# Fitting an antibody to a mixed polar and nonpolar site on a CdiA nuclease

This site asks a binder to handle charge and grease together. Helical glutamates sit near aromatic side chains, a strand offers isoleucines, and several lysines add positive charge. Covering the nonpolar groups can pay, but burying a charge without a partner is costly.

The target is a tRNA nuclease CdiA C-terminal domain-containing protein from Coriobacteriia, and the binder is an antibody Fv. All structures and outcomes here are computed predictions, untested by experiment.

Target sequence: MKNNQGKIIIAPDINLWEQEYETAQALAKAGLTVEFVRRSEENRRTSADAVINGLVWEMKAPKADNARAIDRNLRRALHQSANIIFDSRRMKKLPDAVIERELRKHAQEVRSIKHLWFINRRQEIIDIK

Starting Fv: VH: QVQLQESGPGLVKPSETLSLTCTVSGFSISDYSLHWVRQAPGKGLEWLGVIYDEIITYYNTPFTSRLTISVDTSKNQFSLKLSSVTAADTAVYYCARRDDTYFDHWGQGTLVTVSS VL: EIVLTQSPDFQSVTPKEKVTITCRASQSVDDDLHWYQQKPDQSPKLLIKHASTLVSGIPSRFSGSGSGTDFTLTINSLEAEDAATYYCQQSEYLRRTFGQGTKLEIK

The predicted pose of the binder on its target:
């Protein structure tokens, strides 16, 4: 139903990365509105901040198929936001159960993570923290 | 077997709205991102926009004020409307299905000529 | 906007010869670069995905290589049916762009 689906809003001067748009599609399908706005000038790029429910989120969708990639991507995301969305759909060799377990472990160990959502291969949004 | 087929008027007058329909078969329209691409005579390919899940759209920058892409899932169709056309909009228009990030299936294309 | 520049624009080739077509991106597109073949009056047909992965059903004489900004499509032993225009296309960015095309003709 049209009224039950979310939106993706992209500011006019943003050339969004495809992976950011694909992560946003899963969120919008779940009913969320994802707004991409221009990141601060200090970033030097036209990369975007994702705003959902008034919070800035950092989205990660790594290609690397190992548990070390999970740790690395969470650490990098924390430099940008304490609110993190981890999209595993490009990590083809790791099972969703393994990825979810690693994410829950990191969320417990790293107190600076405030919110962590996991998008699995079935495009489900799992609230880790 | 996956098929996409464009249909619509071959001739459109300047300042009017170009309206095309892509009818698909062999897959569910709600499972894929669906795209429009055009090709002016003797020129290269130009990406126009995408629709996903009936209402999630994004249009290439030059077309944001003129382009509408929509879906009718009951008919397995998606549509393109381009308003205020000029001779520069004369092209073959293709609908395409995205798999992963590339276009794995294309319609045969339909030529639209914008002329008085 | 990501500009893809192909070389050459046009090439007349003899059957059985090796053909090399290049695509240079104005910024890195990682391996999200794909190759299409378009024969006269036909729609594009996907040949190579993700720079180097041959699509099922495409003859093994076609291959692709590269990453980042420099990419190559190779036809190892040209057949008459390969006369077509070839396009590279990037999908690293949401706004997809295509190279200007390389037209191959048979001598």
């Amino acid at each position: 139903m049209k009224n039950n689906q979310g939106k993706i809003i992209i500011a006019p001067d943003i050339n969004l990365w495809e992976q950011e748009y694909e992560t946003a599609q899963a969120l919008a399908k779940a009913g969320l509105t994802v707004e991409f706005v221009r990141r601060s000038e200090e970033n030097r790029r036209t990369s975007a901040d994702a705003v959902i429910n008034g919070l800035v989120w950092e989205m990660k969708a790594p290609k690397a198929d190992n548990a070390r990639a999970i740790d690395r991507n969470l650490r990098r995301a924390l430099h940008q936001s304490a609110n993190i969305i981890f999209d595993s759909r490009r990590m083809k060799k790791l099972p969703d159960a393994v990825i979810e377990r690693e994410l829950r472990k990191h969320a417990q160990e790293v107190r600076s993570i405030k919110h962590l959502w996991f998008i699995n291969r079935r495009q489900e949004i799992i609230d880790i923290k | 077997q996956v098929q996409l087929q464009e249909s619509g008027p071959g001739l459109v007058k300047p300042s009017e709205t170009l309206s095309l329909t892509c009818t698909v078969s062999g897959f569910s329209i709600s499972d894929y991102s669906l795209h429009w691409v055009r090709q002016a005579p003797g020129k290269g390919l130009e990406w126009l926009g995408v629709i996903y899940d009936e209402i999630i759209t994004y249009y290439n920058t030059p077309f944001t004020s003129r382009l509408t892409i929509s879906v009718d899932t009951s008919k397995n169709q998606f549509s393109l409307k381009l308003s205020s056309v000029t001779a520069a909009d004369t092209a073959v228009y293709y609908c395409a299905r995205r798999d992963d990030t590339y276009f794995d299936h294309w319609g045969q294309g339909t030529l639209v000529t914008v002329s008085s | 906007e990501i500009v893809l520049t192909q070389s050459p624009d046009f090439q007349s080739v003899t059957p059985k010869e090796k053909v090399t077509i290049t695509c240079r991106a104005s910024q890195s597109v990682d391996d999200d670069l794909h190759w299409y073949q378009q024969k006269p009056d036909q729609s594009p047909k996907l040949l190579i995905k993700h720079a180097s992965t041959l699509v099922s059903g495409i003859p093994s004489r076609f291959s692709g290589s590269g990453s980042g900004t420099d990419f190559t499509l190779t036809i190892n032993s040209l057949e008459a049916e390969d006369a077509a225009t070839y396009y590279c296309q990037q999908s690293e960015y949401l706004r997809r762009t295509f190279g200007q095309g390389t037209k191959l003709e048979i001598k």

Numbering runs sequentially along each chain, not by an antibody scheme. Each trial edits the baseline, meaning the best design so far.

## Trial 1: light-chain Y93F

Light-chain Tyr93, in CDR-L3, rests against target Asn15 and Trp17 and hydrogen-bonds to the latter. Removing its hydroxyl is predicted to be tolerated, with no clear gain, so the baseline stays. Phenylalanine keeps both packing contacts, suggesting that the hydrogen bond adds little.

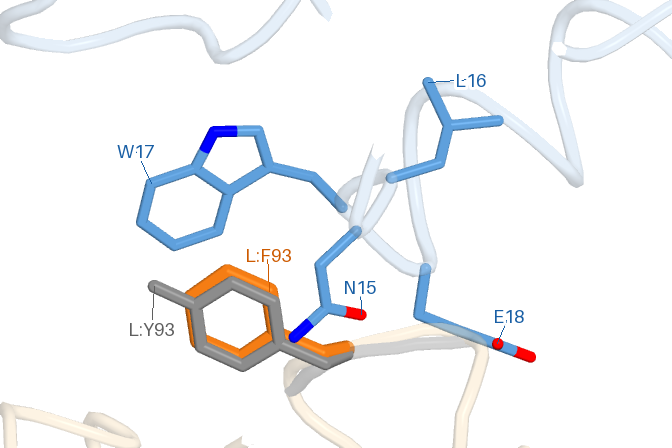
Light-chain Y93F, with the old side chain gray, the new one orange, and target Asn15 through Glu18 blue. Each close-up shows one of several predicted models, with close polar atoms joined by dashes; some don't hold up in repeat predictions, and the text doesn't count them.

## Trial 2: light-chain D31S

Light-chain Asp31 is one of three consecutive CDR-L1 aspartates that form salt bridges with target Lys63. With serine, predicted affinity holds about level, and the edit is not kept. Serine makes no lasting target contact, and heavy-chain Tyr58 loses touch with target Tyr21. The two remaining aspartates may be enough for the lysine.

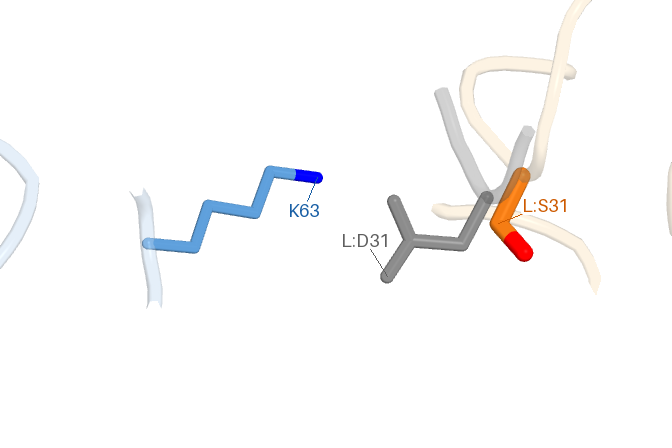
Light-chain D31S beside target Lys63.

## Trial 3: light-chain D30L

Light-chain Asp30 also pairs with target Lys63. Leucine here is predicted to diminish binding, and the complex cannot be modelled confidently. This aspartate may matter more than its neighbor, or a greasy group may suit the charged cluster less well than serine does.

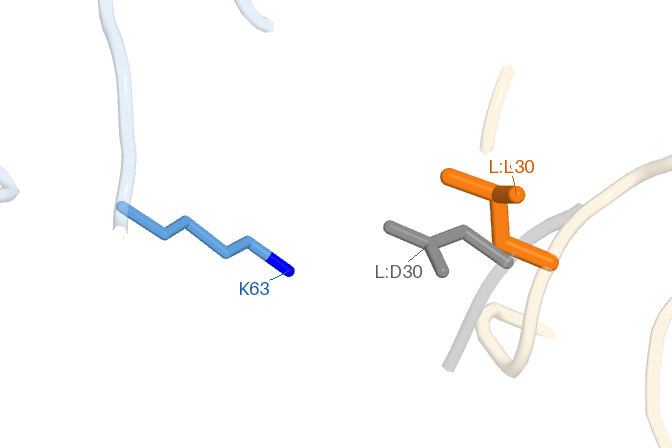
Light-chain D30L with target Lys63.

## Trial 4: light-chain L94N

Light-chain Leu94, in CDR-L3, nestles against target Leu16 and Tyr21 and shares a backbone hydrogen bond with that leucine. Predicted affinity falls sharply with asparagine. No reliable binding arrangement emerges, but a likely cause is the cost of burying a polar amide among nonpolar neighbors.

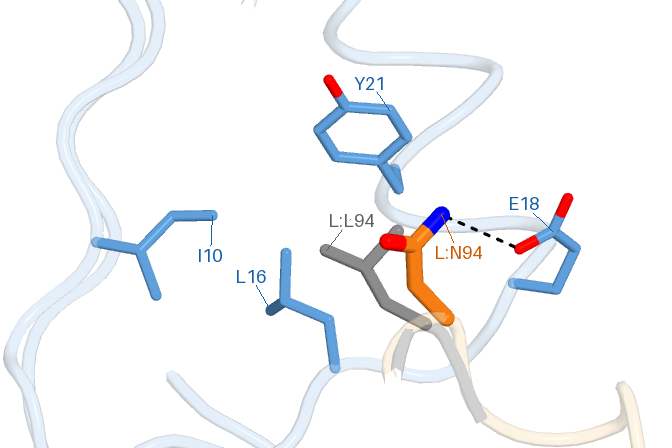
Light-chain L94N among target Ile10, Leu16, Glu18 and Tyr21.

## Trial 5: heavy-chain Y58L + light-chain D32E + light-chain R95L

Heavy-chain Tyr58, in CDR-H2, covers target Ile10 and Tyr21. Light-chain Asp32 pairs with target Lys63, while light-chain Arg95 grazes target Ile14 and Asn15. The predicted effect is strongly negative, and the antibody's placement becomes uncertain. Losing the ring or lengthening the acid could each disturb the fit, but none of the three edits can be singled out.

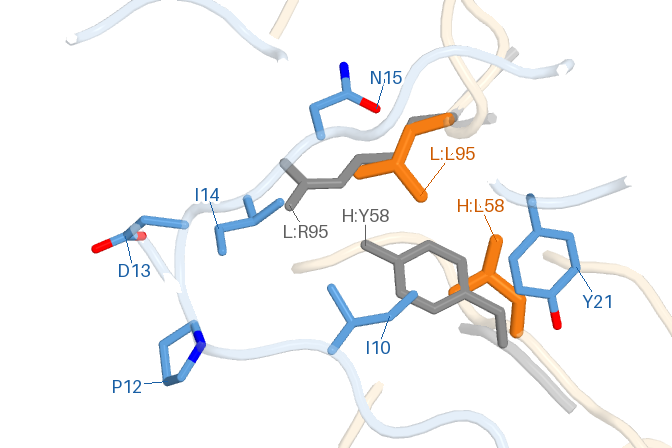
Heavy-chain Y58L + light-chain R95L near target Ile10, Ile14, Asn15 and Tyr21.

## Trial 6: heavy-chain R98Y + light-chain D30Q + light-chain R96K

All three original residues form salt bridges: heavy-chain Arg98 with target Glu18 and Glu22, light-chain Asp30 with target Lys63, and light-chain Arg96 with target Glu18. The combination is predicted to be severely damaging and yields no trustworthy complex. Two edits remove a charge that had a partner, a plausible but unproven cause.

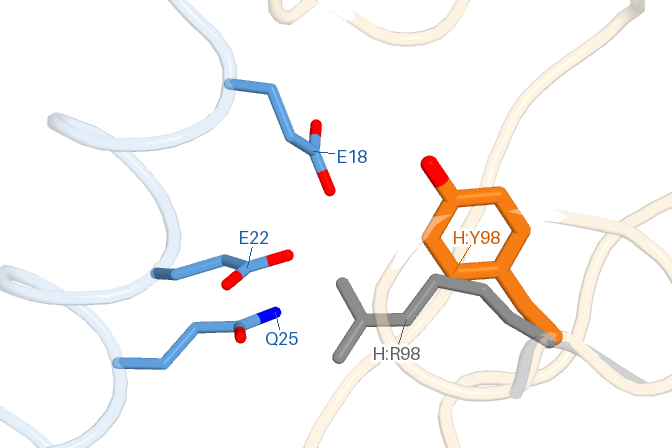
Heavy-chain R98Y, laid onto the earlier design's pose, with target Glu18, Glu22 and Gln25.

## Trial 7: heavy-chain I55Y + light-chain D32H + light-chain Y93M

Heavy-chain Ile55 touches target Gln5, light-chain Asp32 pairs with target Lys63, and light-chain Tyr93 lies against target Asn15 and Trp17. Predicted affinity falls steeply, leaving the starting design as the baseline. The new contacts are too uncertain to read, so added bulk, lost charge and a lost ring all remain suspects.

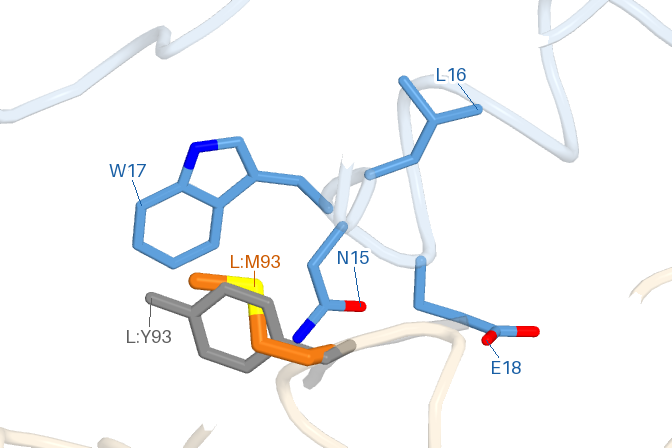
Light-chain Y93M beside target Asn15 through Glu18.

## Trial 8: heavy-chain I56L

Heavy-chain Ile56, in CDR-H2, leans on Ile8 in a target strand. Leucine is predicted to boost binding and joins the baseline. It contacts target Gln25 on the helix instead, while heavy-chain Tyr58 loses its contact with target Tyr21. Moving the branch point away from the backbone may let the same volume fit more comfortably.

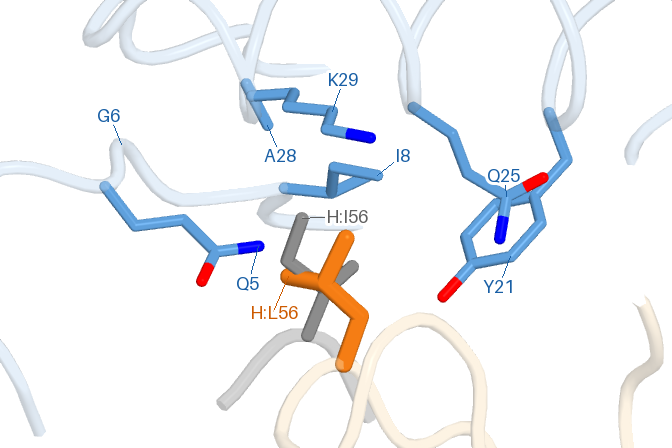
Heavy-chain I56L among target Ile8, Tyr21, Gln25 and Ala28.

## Trial 9: heavy-chain R98K + heavy-chain D99L + light-chain Y93F

In CDR-H3, heavy-chain Arg98 bridges target Glu18 and Glu22, while heavy-chain Asp99 has no persistent target contact. Light-chain Tyr93 meets target Asn15 and Trp17. Predicted affinity rises, and all three edits carry forward.

Lysine retains both salt bridges, phenylalanine retains the packing, and the new leucine finds no stable partner. Elsewhere, heavy-chain Asp53 gains hydrogen bonds to target Gln5, and heavy-chain Leu56 shifts from target Gln25 to Ala28. Removing an acid from a loop facing glutamates may help, but the credit belongs to the set.

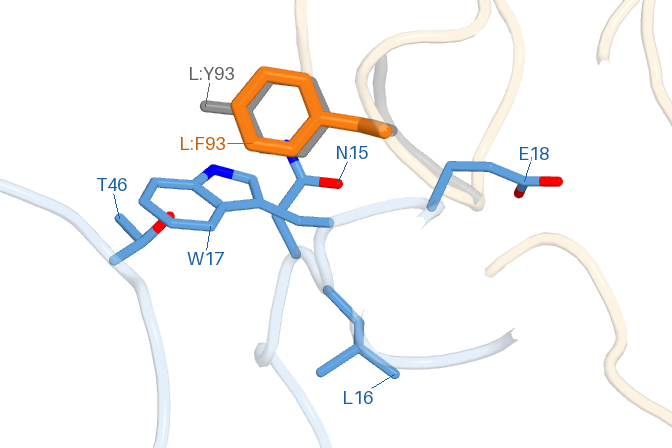
Light-chain Y93F with target Asn15 through Glu18 and Thr46.

## Trial 10: light-chain L94M

Methionine replaces light-chain Leu94 against target Leu16 and Tyr21. The edit is predicted to diminish binding greatly.

Methionine nevertheless keeps those contacts and the backbone hydrogen bond, and also reaches target Glu18. Heavy-chain Tyr58 gains packing against target Tyr21 and a hydrogen bond to the target Ile14 backbone. Heavy-chain Asp53 trades a backbone hydrogen bond with target Gln5 for a salt bridge with target Lys29. These contacts do not explain the loss, though the asparagine and methionine results together suggest that leucine's shape matters.

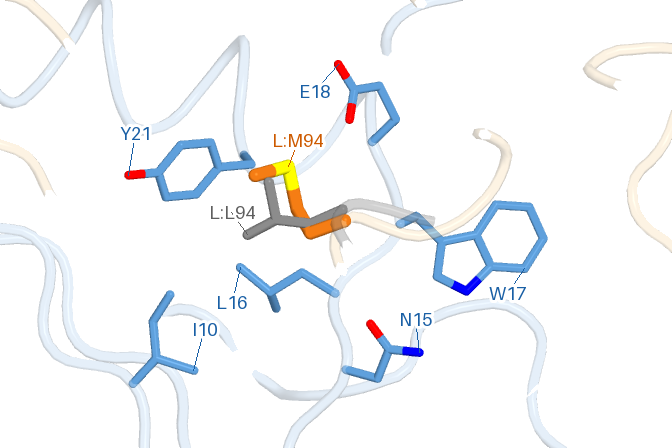
Light-chain L94M among target Ile10, Leu16, Glu18 and Tyr21.

## Trial 11: heavy-chain S30R + Y52V + T101L

Heavy-chain Ser30 has no regular target partner, heavy-chain Tyr52 rests on target Gln25, and heavy-chain Thr101 touches target Glu18. The predicted effect is roughly neutral, and the baseline stands.

Arginine brushes target Gln5, valine only skims target Tyr21 and Gln25, and leucine keeps the glutamate contact. The antibody shifts, giving up contacts with target Gln5, Ala28 and Lys29, while heavy-chain Glu54 and Ile55 gain backbone hydrogen bonds to target Lys7 and Ile8. Gains along the strand may offset the losses.

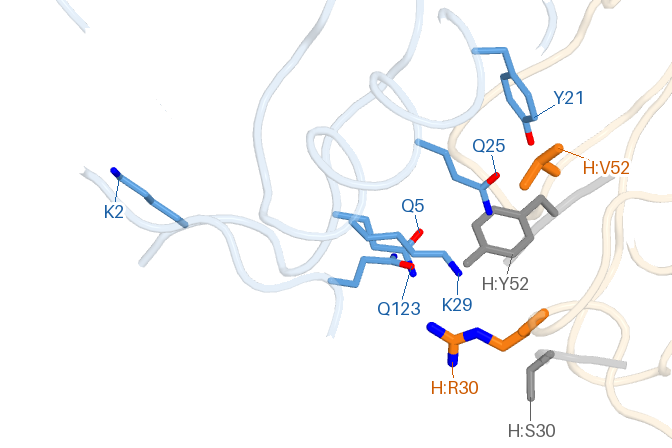
Heavy-chain Y52V + S30R near target Gln5, Tyr21, Gln25 and Lys29.

## Trial 12: heavy-chain Y58F

In this baseline, heavy-chain Tyr58 sits against target Ile10. Deleting its hydroxyl is predicted to be highly damaging, and no dependable complex results. The hydroxyl may serve a polar role, such as the bond to the target Ile14 backbone seen in trial 10, although the baseline's contacts do not establish this.

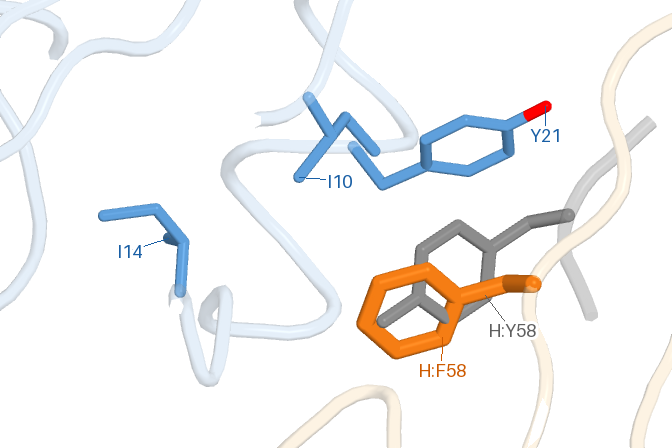
Heavy-chain Y58F with target Ile10, Ile14 and Tyr21.

## Trial 13: heavy-chain Y58R

Arginine now replaces heavy-chain Tyr58 beside target Ile10. Predicted affinity falls a long way. Arginine still touches that isoleucine and hydrogen-bonds to the backbones of target Ile10 and Ile14, while heavy-chain Leu56 regains target Gln25. Contacts alone do not account for the result, but the position may need a rigid ring and a polar tip together.

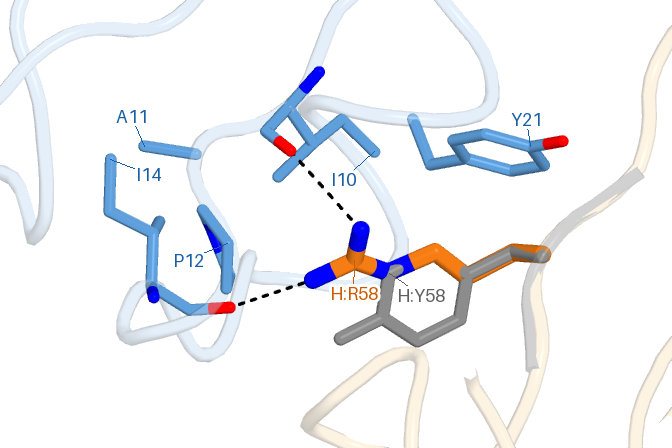
Heavy-chain Y58R near target Ile10, Pro12, Ile14 and Tyr21.

## Trial 14: light-chain R95P

Light-chain Arg95 makes only glancing contact with target Ile14 and Asn15. Proline has a strongly negative predicted effect and leaves the binding mode unresolved. Because proline restricts the backbone and lacks an amide hydrogen, it may distort CDR-L3 and displace the neighboring contact residues.

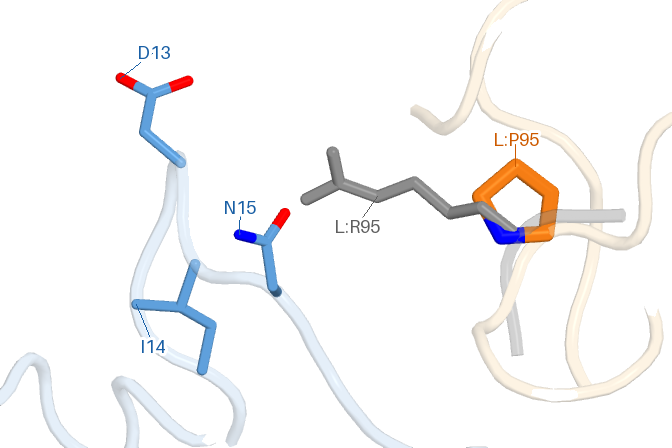
Light-chain R95P beside target Asp13, Ile14 and Asn15.

## Trial 15: heavy-chain L56F

Heavy-chain Leu56 contacts target Ala28. With phenylalanine, predicted affinity falls. The ring reaches target Ile8, Ala28 and Lys29, but heavy-chain Asp53 exchanges its hydrogen bonds to target Gln5 for a salt bridge with target Lys29. Heavy-chain Thr101 also loses target Glu18. The extra bulk seems to buy local contact at the expense of the wider fit.

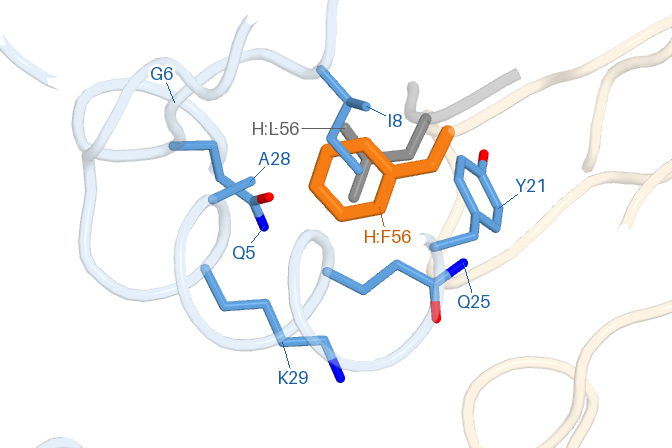
Heavy-chain L56F among target Gln5, Ile8, Ala28 and Lys29.

## Trial 16: heavy-chain D53G

Heavy-chain Asp53, in CDR-H2, touches target Lys2 and Lys29, forms a salt bridge with the former, and hydrogen-bonds to target Gln5. Glycine is predicted to be advantageous and enters the baseline.

It makes no sustained target contact itself, and heavy-chain Leu56 leaves target Ala28. However, heavy-chain Ser33 gains hydrogen bonds to target Tyr21 and Gln25, and heavy-chain Glu54 gains a backbone hydrogen bond to target Lys7. Glycine's small size and flexibility probably let the loop settle along the strand.

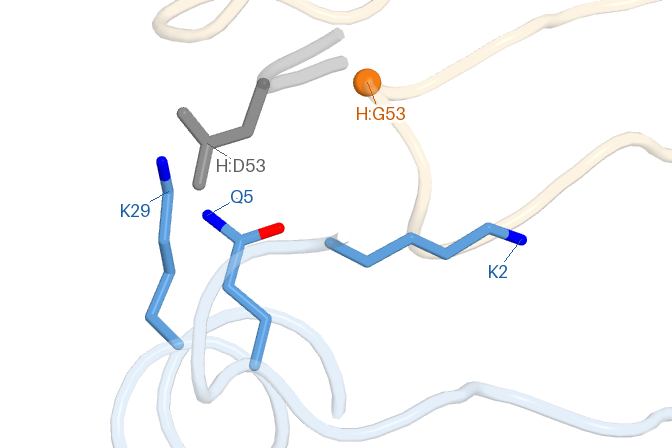
Heavy-chain D53G with target Lys2, Gln5 and Lys29.

## Trial 17: heavy-chain S30R + heavy-chain I55P + light-chain R95I

Heavy-chain Ser30 grazes target Lys29. Heavy-chain Ile55 now contacts target Gln5, Lys7, Ile8, Ala28 and Lys29, and pairs backbone to backbone with target Ile8. Light-chain Arg95 meets target Asn15 through packing and a backbone hydrogen bond. Together, the edits are predicted to diminish binding severely, and none is kept.

Arginine, proline and isoleucine only brush target Lys29, Gln5 and Asn15, respectively. The hydrogen bonds to target Tyr21 and Lys7 disappear, and heavy-chain Leu56 moves from target Ile10 to Ala28. Proline's inability to donate a backbone hydrogen bond may contribute, but its effect is not isolated.

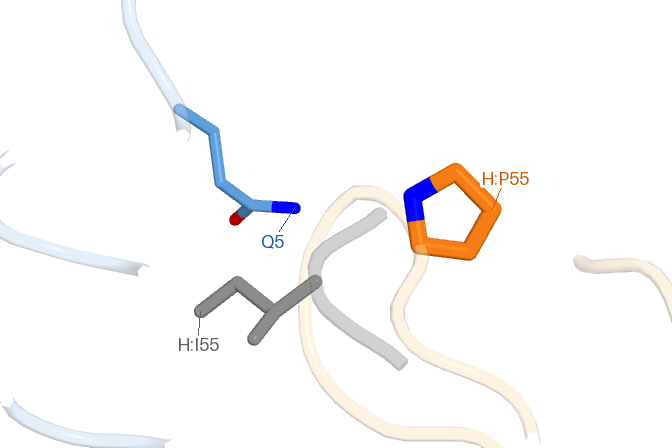
Heavy-chain I55P near target Gln5, with the old binder laid onto the new pose.

## What this target wants from a binder

The best design comes from trial 16 and carries heavy-chain D53G + I56L + R98K + D99L with light-chain Y93F. Its predicted affinity is far above the starting design's, and its interface is modelled with confidence.

Final Fv: VH: QVQLQESGPGLVKPSETLSLTCTVSGFSISDYSLHWVRQAPGKGLEWLGVIYGEILTYYNTPFTSRLTISVDTSKNQFSLKLSSVTAADTAVYYCARKLDTYFDHWGQGTLVTVSS VL: EIVLTQSPDFQSVTPKEKVTITCRASQSVDDDLHWYQQKPDQSPKLLIKHASTLVSGIPSRFSGSGSGTDFTLTINSLEAEDAATYYCQQSEFLRRTFGQGTKLEIK

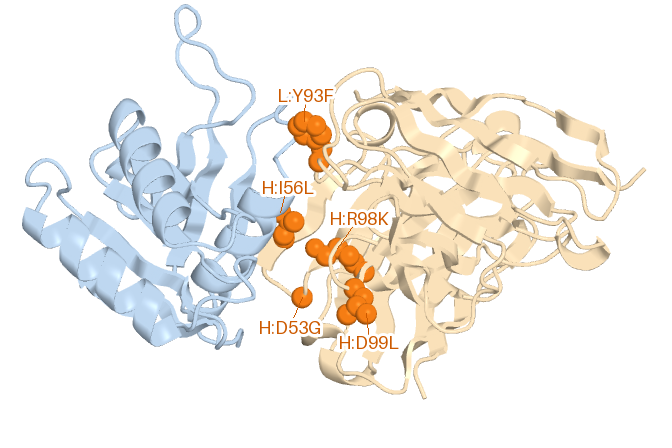
The final complex, with the target pale blue, the binder pale orange, and side chains that differ from the start as orange spheres.

On the nonpolar surface, the predictions favor specific shapes: light-chain Leu94 against target Leu16 and Tyr21, heavy-chain Leu56 against target Ile8, Ile10 and Tyr21, and heavy-chain Tyr58 covering target Ile10 while bonding to the target Ile14 backbone. Beside target Trp17, light-chain position 93 accepts either tyrosine or phenylalanine.

The favored designs also match charges. Heavy-chain Lys98 and light-chain Arg96 face the helical glutamates, while the CDR-L1 aspartates pair with target Lys63, though serine is tolerated at light-chain position 31. In CDR-H2, the predictions prefer heavy-chain Gly53, with the next two residues making backbone hydrogen bonds to target Lys7 and Ile8.

They disfavor the tested replacements for light-chain Leu94 and heavy-chain Tyr58, phenylalanine at heavy-chain position 56, leucine at light-chain position 30, and proline at light-chain position 95. Overall, they favor side chains that let the loops fit as a whole over those that simply touch more of the target.